How does a small helical protein grip a surface that mixes oily, polar and charged chemistry? The site on PRL2-8 posed that problem, with a tryptophan-bearing helix, a patch of tyrosines and aliphatic side chains, and an acidic stretch nearby.

The target sequence was: MASIPIYPWRLAPAGLATIRQLRARGLRPGGQDVAAQIERPRHRRGPLVAYLYEIDKAKPVRPMTPAKWAALAKANTARRTCPDCKRDAGYVIPASLGMCVTCAYPDDEQRAA

The starting design, a 63-residue minibinder, was: MSPENRRALEAFIAQNKRELSTLESELSDAIRAGRSSRFIAMVDMAARELRAKVEMLERILAQ

A model of the two together, with the target as the first chain:
């Protein structure tokens, strides 16, 4: 279908849900296209719009676990090692710099302030 | 969330806050040393991204 249905506020058919409604049920859209939308006119503003997804196509959210938090912490710790000086910078090396800030100072050719 | 999950998140937030403090110190040093505006902006952007991450994690913790 080239276009999706538009329903008035509170008149959407069963089997459709907003992202907020899916989240309340532990679900996410799962990569599906928007199936419909609902609109509500507002005084002196554009309409409120919410997108609807098919509940049957929704997928469970992935829960965070203590092991996943710990793995993120370990990955961050590993990424604190500067590839240039091999020292622990104390922060994750920013991708924009590619090295710790201290190592980047010699490459920054300052001129008169 | 479970008590184990909350403790793990709290530990992760604390680690990120320590990293942010170090990076903000590097930013302050770069400004004081008169580094180029481009260099300062790159470090500032990295610090702002990490700060936004900490704030998002704290919102998760508050749920």

All structures here were computed, and each verdict reflects a predicted interface rather than a measured affinity.

The binder had two helices joined by a loop. Its N5, A8, L9, F12 and L57 gathered around target W69, its L23, E26, V43 and A46 covered the target's Y91, P94 and V101, and its loop approached target Y105 and D108. Each variant was compared with the parent sequence, the best design up to that point.

The combination of E26D, S36E and F39I was predicted to be strongly deleterious. In the parent, first-helix E26 had rested on target Y91 and V101, loop residue S36 had hydrogen-bonded to D108, and second-helix F39 had covered V101, A104, Y105 and D108. The variant could not be placed reliably, so no single substitution could be blamed.

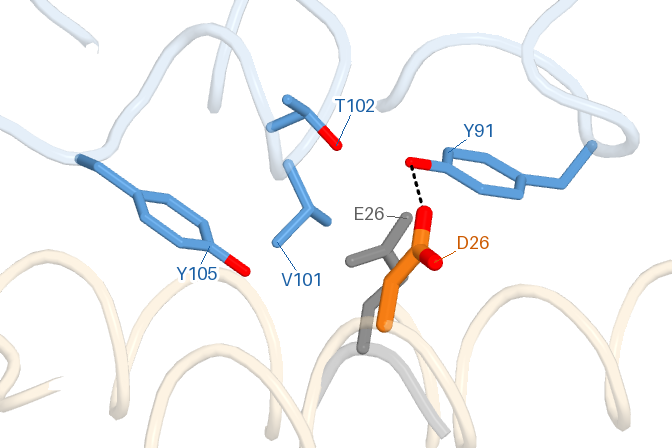
Binder E26D near target Y91, V101, T102 and Y105, with the old side chain gray, the new one orange and target residues blue. Each close-up shows one of several predicted models, with close polar atoms joined by dashes; some don't hold up in repeat predictions, and the text doesn't count them.

N5Y, at the start of the first helix, was predicted to be highly deleterious. The asparagine had hydrogen-bonded to the target's M64 backbone and W69 while nestling against T65 and P66. With tyrosine, no dependable binding arrangement emerged. A large ring probably could not reproduce the small amide's bonding geometry.

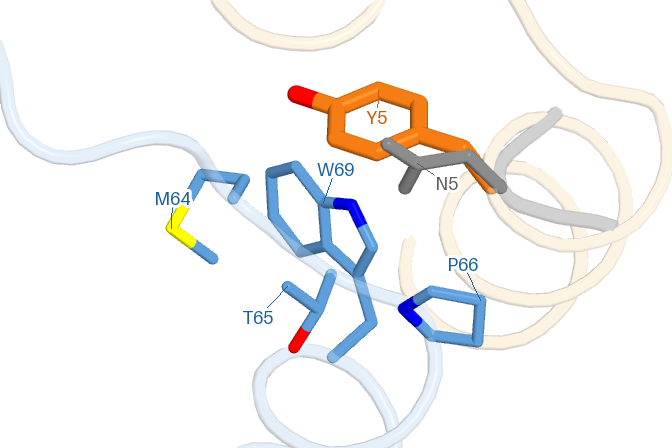
Binder N5Y, overlaid on the parent's arrangement, beside target M64, T65, P66 and W69.

For A46M, in the second helix, the prediction was beneficial. Alanine had reached only target P94, whereas methionine also touched Y91 and V101. Binder R38 and M42 gained contacts, while T22, E26 and R35 lost some. The flexible, nonpolar side chain plausibly filled space over the hydrophobic patch, and this variant became the parent sequence.

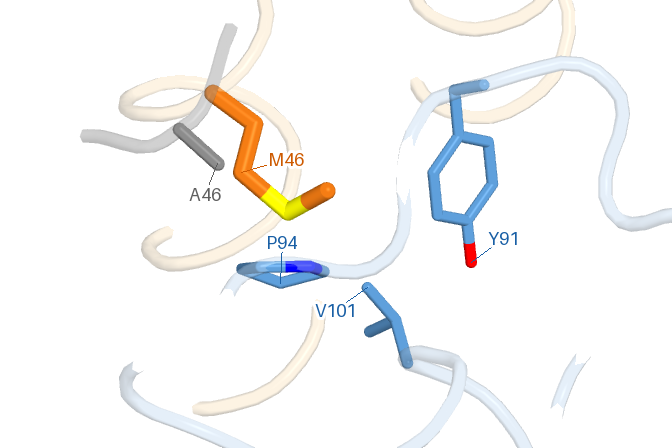
Binder A46M with target Y91, P94 and V101.

E19G was predicted to be neutral. This first-helix glutamate had formed a salt bridge with target R80 and leaned on Y91, while glycine only grazed G90 and Y91. Binder N16 gained a hydrogen bond to target N76. Either that compensated or the salt bridge had contributed little. The parent stayed unchanged.

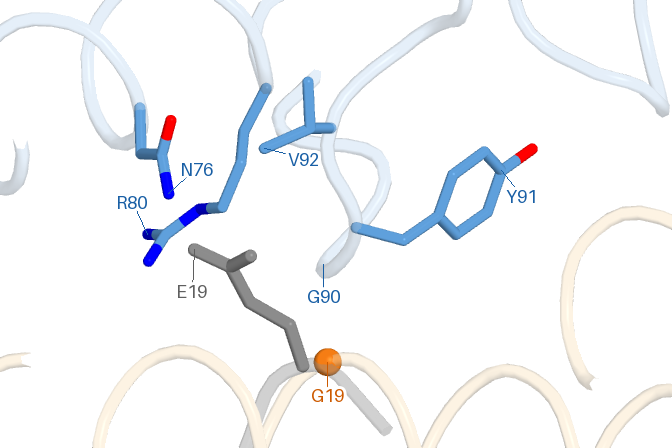
Binder E19G near target N76, R80, G90, Y91 and V92.

In the loop, S36V also came out neutral. In this parent the serine had no consistent partner, so there was little to lose. Valine touched target Q110, and binder R35 paired with target D107, but these additions brought no predicted advantage and the substitution was not kept.

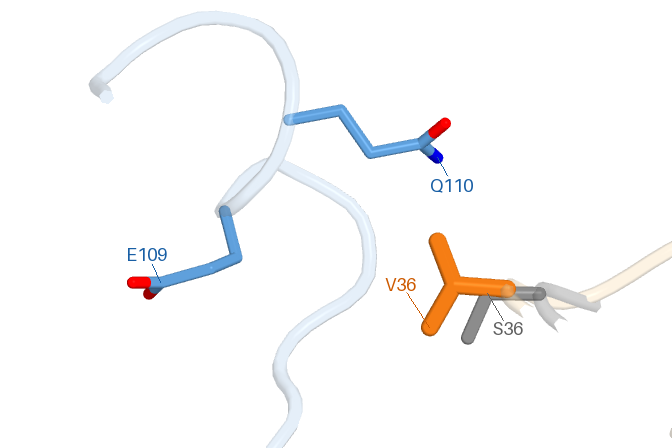
Binder S36V beside target E109 and Q110.

L57W, late in the second helix, was predicted to be strongly deleterious. Both leucine and tryptophan lay against target W69, and binder R35 gained a salt bridge to target D107, so the contacts did not explain the drop. The larger ring may have crowded the binder residues around W69.

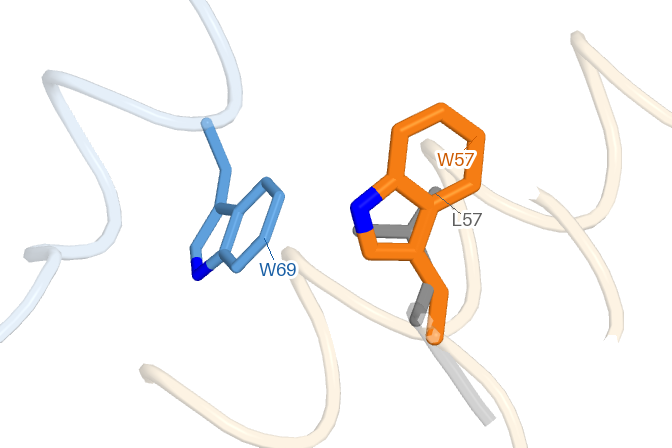
Binder L57W against target W69.

Together, F12Y, R35H and F39W were predicted to be deleterious. Tyrosine kept phenylalanine's contacts with target W69, L72 and A73. Histidine gave up arginine's hydrogen bond to the Y105 backbone and rested on D108 and A112, while tryptophan added D108 to the contacts at position 39. Binder M42 and M46 both lost target V101, which may have mattered, though the cause could not be isolated.

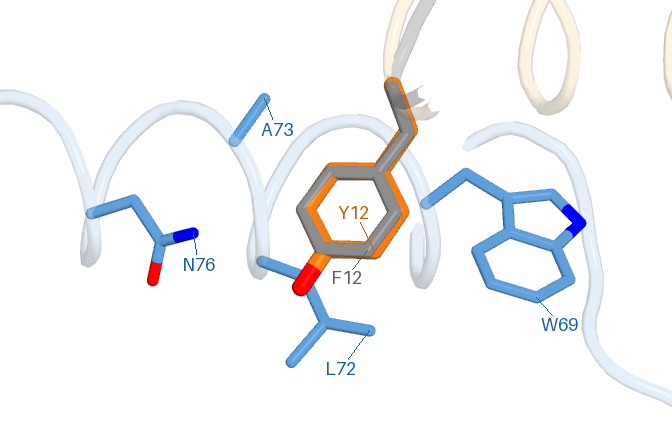
Binder F12Y with target W69, L72, A73 and N76.

A variant carrying E19G, E26M and F39R was predicted to be beneficial. Glycine again surrendered the salt bridge to target R80. Where E26 had only brushed target A89 and Y91, methionine settled onto Y91 and V101. R39 kept phenylalanine's contacts with V101 and Y105, reached D108 and formed a salt bridge with E109. Binder N16 hydrogen-bonded to target N76, and binder R35 and S36 to D108.

Arginine seemed suited to this border, with a hydrocarbon stem for the nonpolar surface and a positive tip for the acids. E19G had been neutral alone, which pointed toward the other two substitutions without separating them. All three entered the new parent sequence.

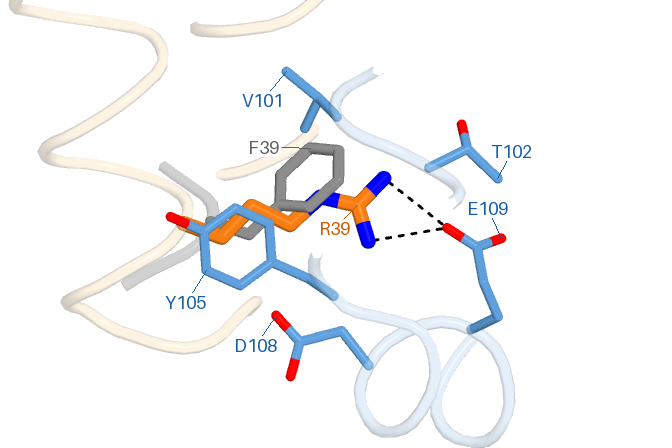
Binder F39R with target V101, T102, Y105, D108 and E109.

Reversing that charge with R39E was predicted to be severely deleterious. Of arginine's partners, glutamate retained only target Y105. The binder shifted, and its N16, G34 and R35 lost hydrogen bonds to the target. Repulsion from target D108 and E109 was the likely cause.

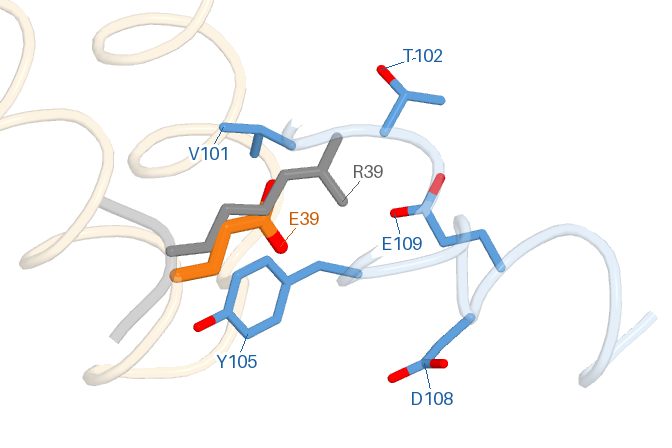
Binder R39E near target V101, T102, Y105, D108 and E109.

L9M gave a neutral prediction. Methionine lay against target W69 just as leucine had, apparently supplying equivalent nonpolar surface from the first helix. The parent kept its leucine.

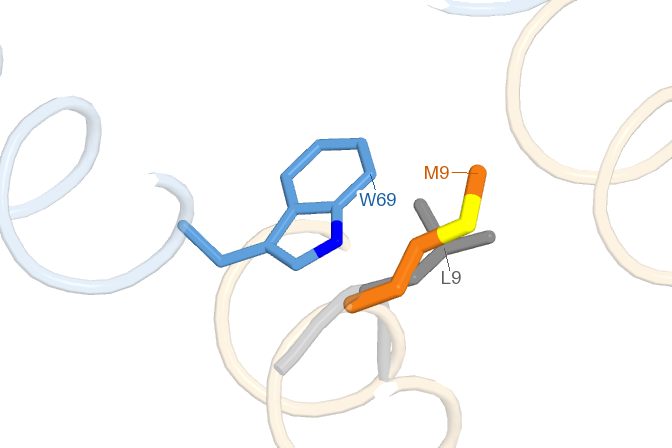
Binder L9M beside target W69, with the parent overlaid on the variant's arrangement.

M42E, in the second helix, was likewise predicted to be neutral. Glutamate preserved methionine's contacts with target L97 and Y105 and added a hydrogen bond to Y105. Binder R39 gained a salt bridge to target D108, while binder G34 lost its bond to target R111. Unlike position 39, this spot seemed able to accommodate an acid, but methionine stayed.

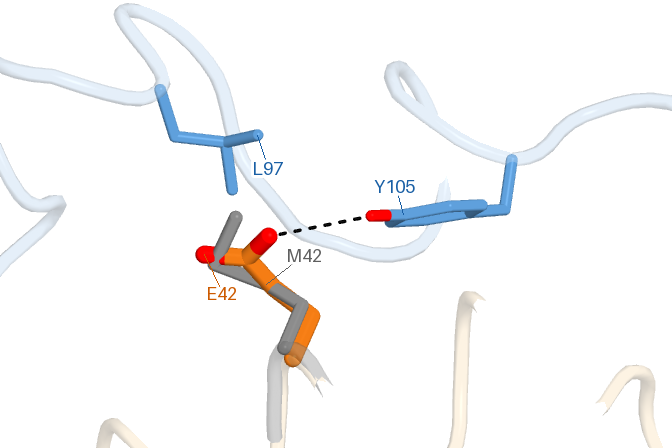
Binder M42E with target L97 and Y105.

The predicted effect of M26L was neutral. Leucine held on to target Y91 but no longer reached V101, and binder R39 again paired with target D108. The extra reach of methionine therefore looked dispensable, although the parent retained it.

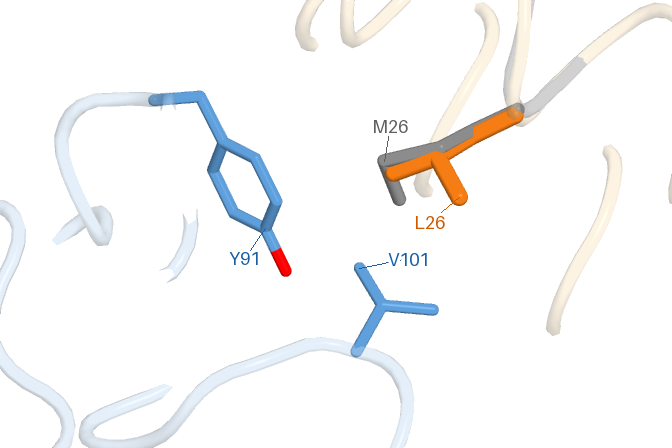
Binder M26L with target Y91 and V101.

Combining N5H, L23F and R39Q was predicted to be strongly deleterious. The variant replaced the asparagine bonded to target M64 and W69, the first-helix leucine on Y91 and the arginine paired with E109. No credible complex resulted. Earlier substitutions at positions 5 and 39 made both suspects, but L23F could not be cleared.

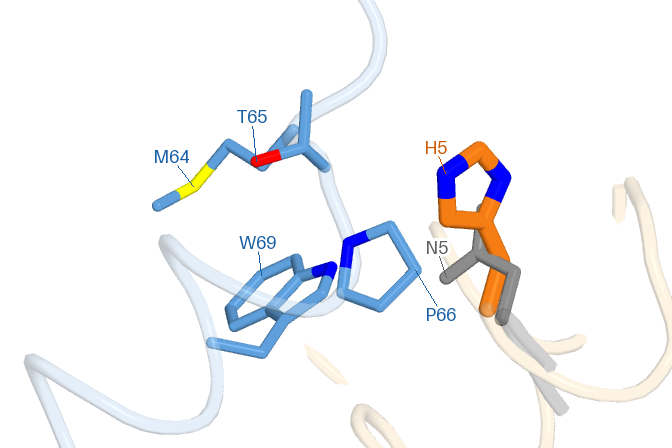
Binder N5H near target M64, T65, P66 and W69.

L9F was predicted to be deleterious. Phenylalanine still touched target W69, but binder L57 lost its own contact with that ring, and binder N16 lost its hydrogen bond to target N76. Since methionine had been tolerated here, the rigid aromatic ring may have disturbed packing that an aliphatic chain could accommodate.

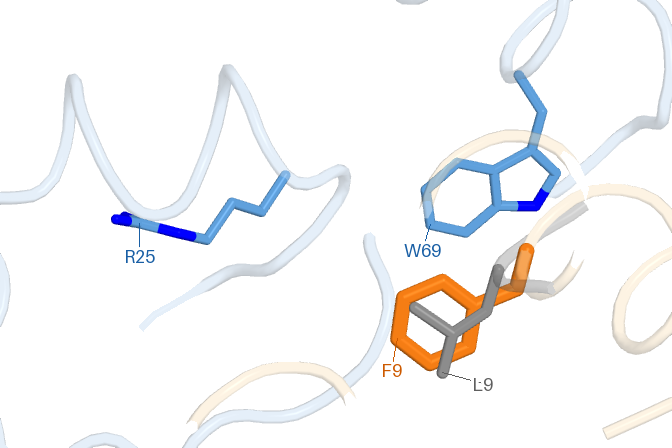
Binder L9F near target R25 and W69, with the parent overlaid on the variant's arrangement.

For Q15Y, R35V and L57N together, the prediction was strongly deleterious. First-helix Q15 had hydrogen-bonded to the target's A73 backbone, N76 and T77; tyrosine touched A73 and N76 but bonded only to T77. Valine lost arginine's bond to the D108 backbone and its contact with A112. N57 still met W69, now with a polar amide. Binder N16 and G34 also lost hydrogen bonds, so the damage may have had several sources.

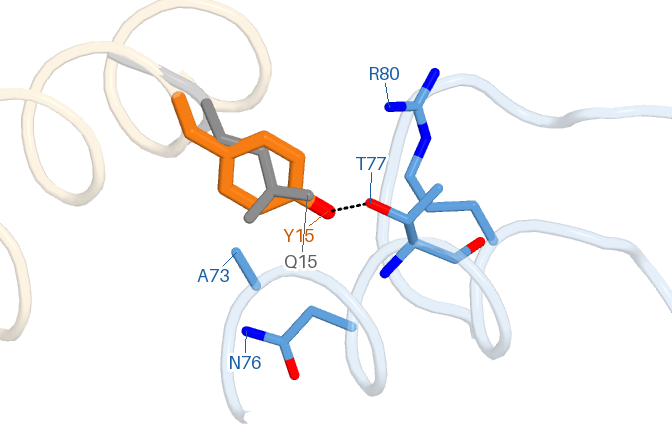
Binder Q15Y with target A73, N76, T77 and R80.

E4A, F12W and R18M, all in the first helix, were jointly predicted to be highly deleterious. Position 4 only skimmed target P66, and position 18 had no lasting partner, before or after. Tryptophan kept phenylalanine's contacts with target W69, L72 and A73 and extended to N76, which lost its bond to binder N16. Extra bulk at position 12 was a plausible culprit, though the other substitutions could have affected the helix itself.

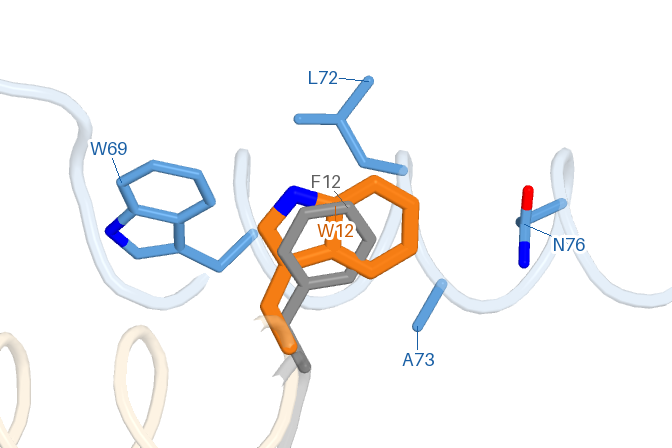
Binder F12W with target W69, L72, A73 and N76.

The best design overall carried E19G, E26M, F39R and A46M. Its interface was modelled with confidence and predicted to be far better than the starting one.

Its sequence was: MSPENRRALEAFIAQNKRGLSTLESMLSDAIRAGRSSRRIAMVDMMARELRAKVEMLERILAQ

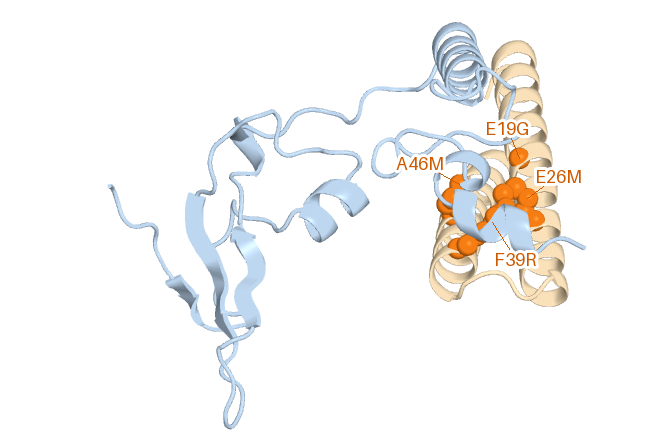
The final complex, with the target pale blue, the binder pale orange and side chains that differ from the start shown as orange spheres.

Around target W69, the predictions favored a close fit: the small amide of binder N5, leucine or methionine at position 9, and the original F12 and L57. Every variant that put a new or larger ring at these positions fared worse, although position 12 was changed only in combinations. Binder Q15 and N16 supplied hydrogen bonds farther along that target helix.

Over the target's Y91, P94 and V101, the predictions favored nonpolar cover, with methionine at binder position 46 and methionine or leucine at 26, supported by L23 and V43. Beside target D108 and E109, they favored a long, positive side chain at position 39, with binder R35 and S36 bonding to D108. Positions 19, 36 and 42 tolerated the single substitutions tried. The clearest things to avoid were an acid at position 39 and added aromatic bulk around the target's tryptophan.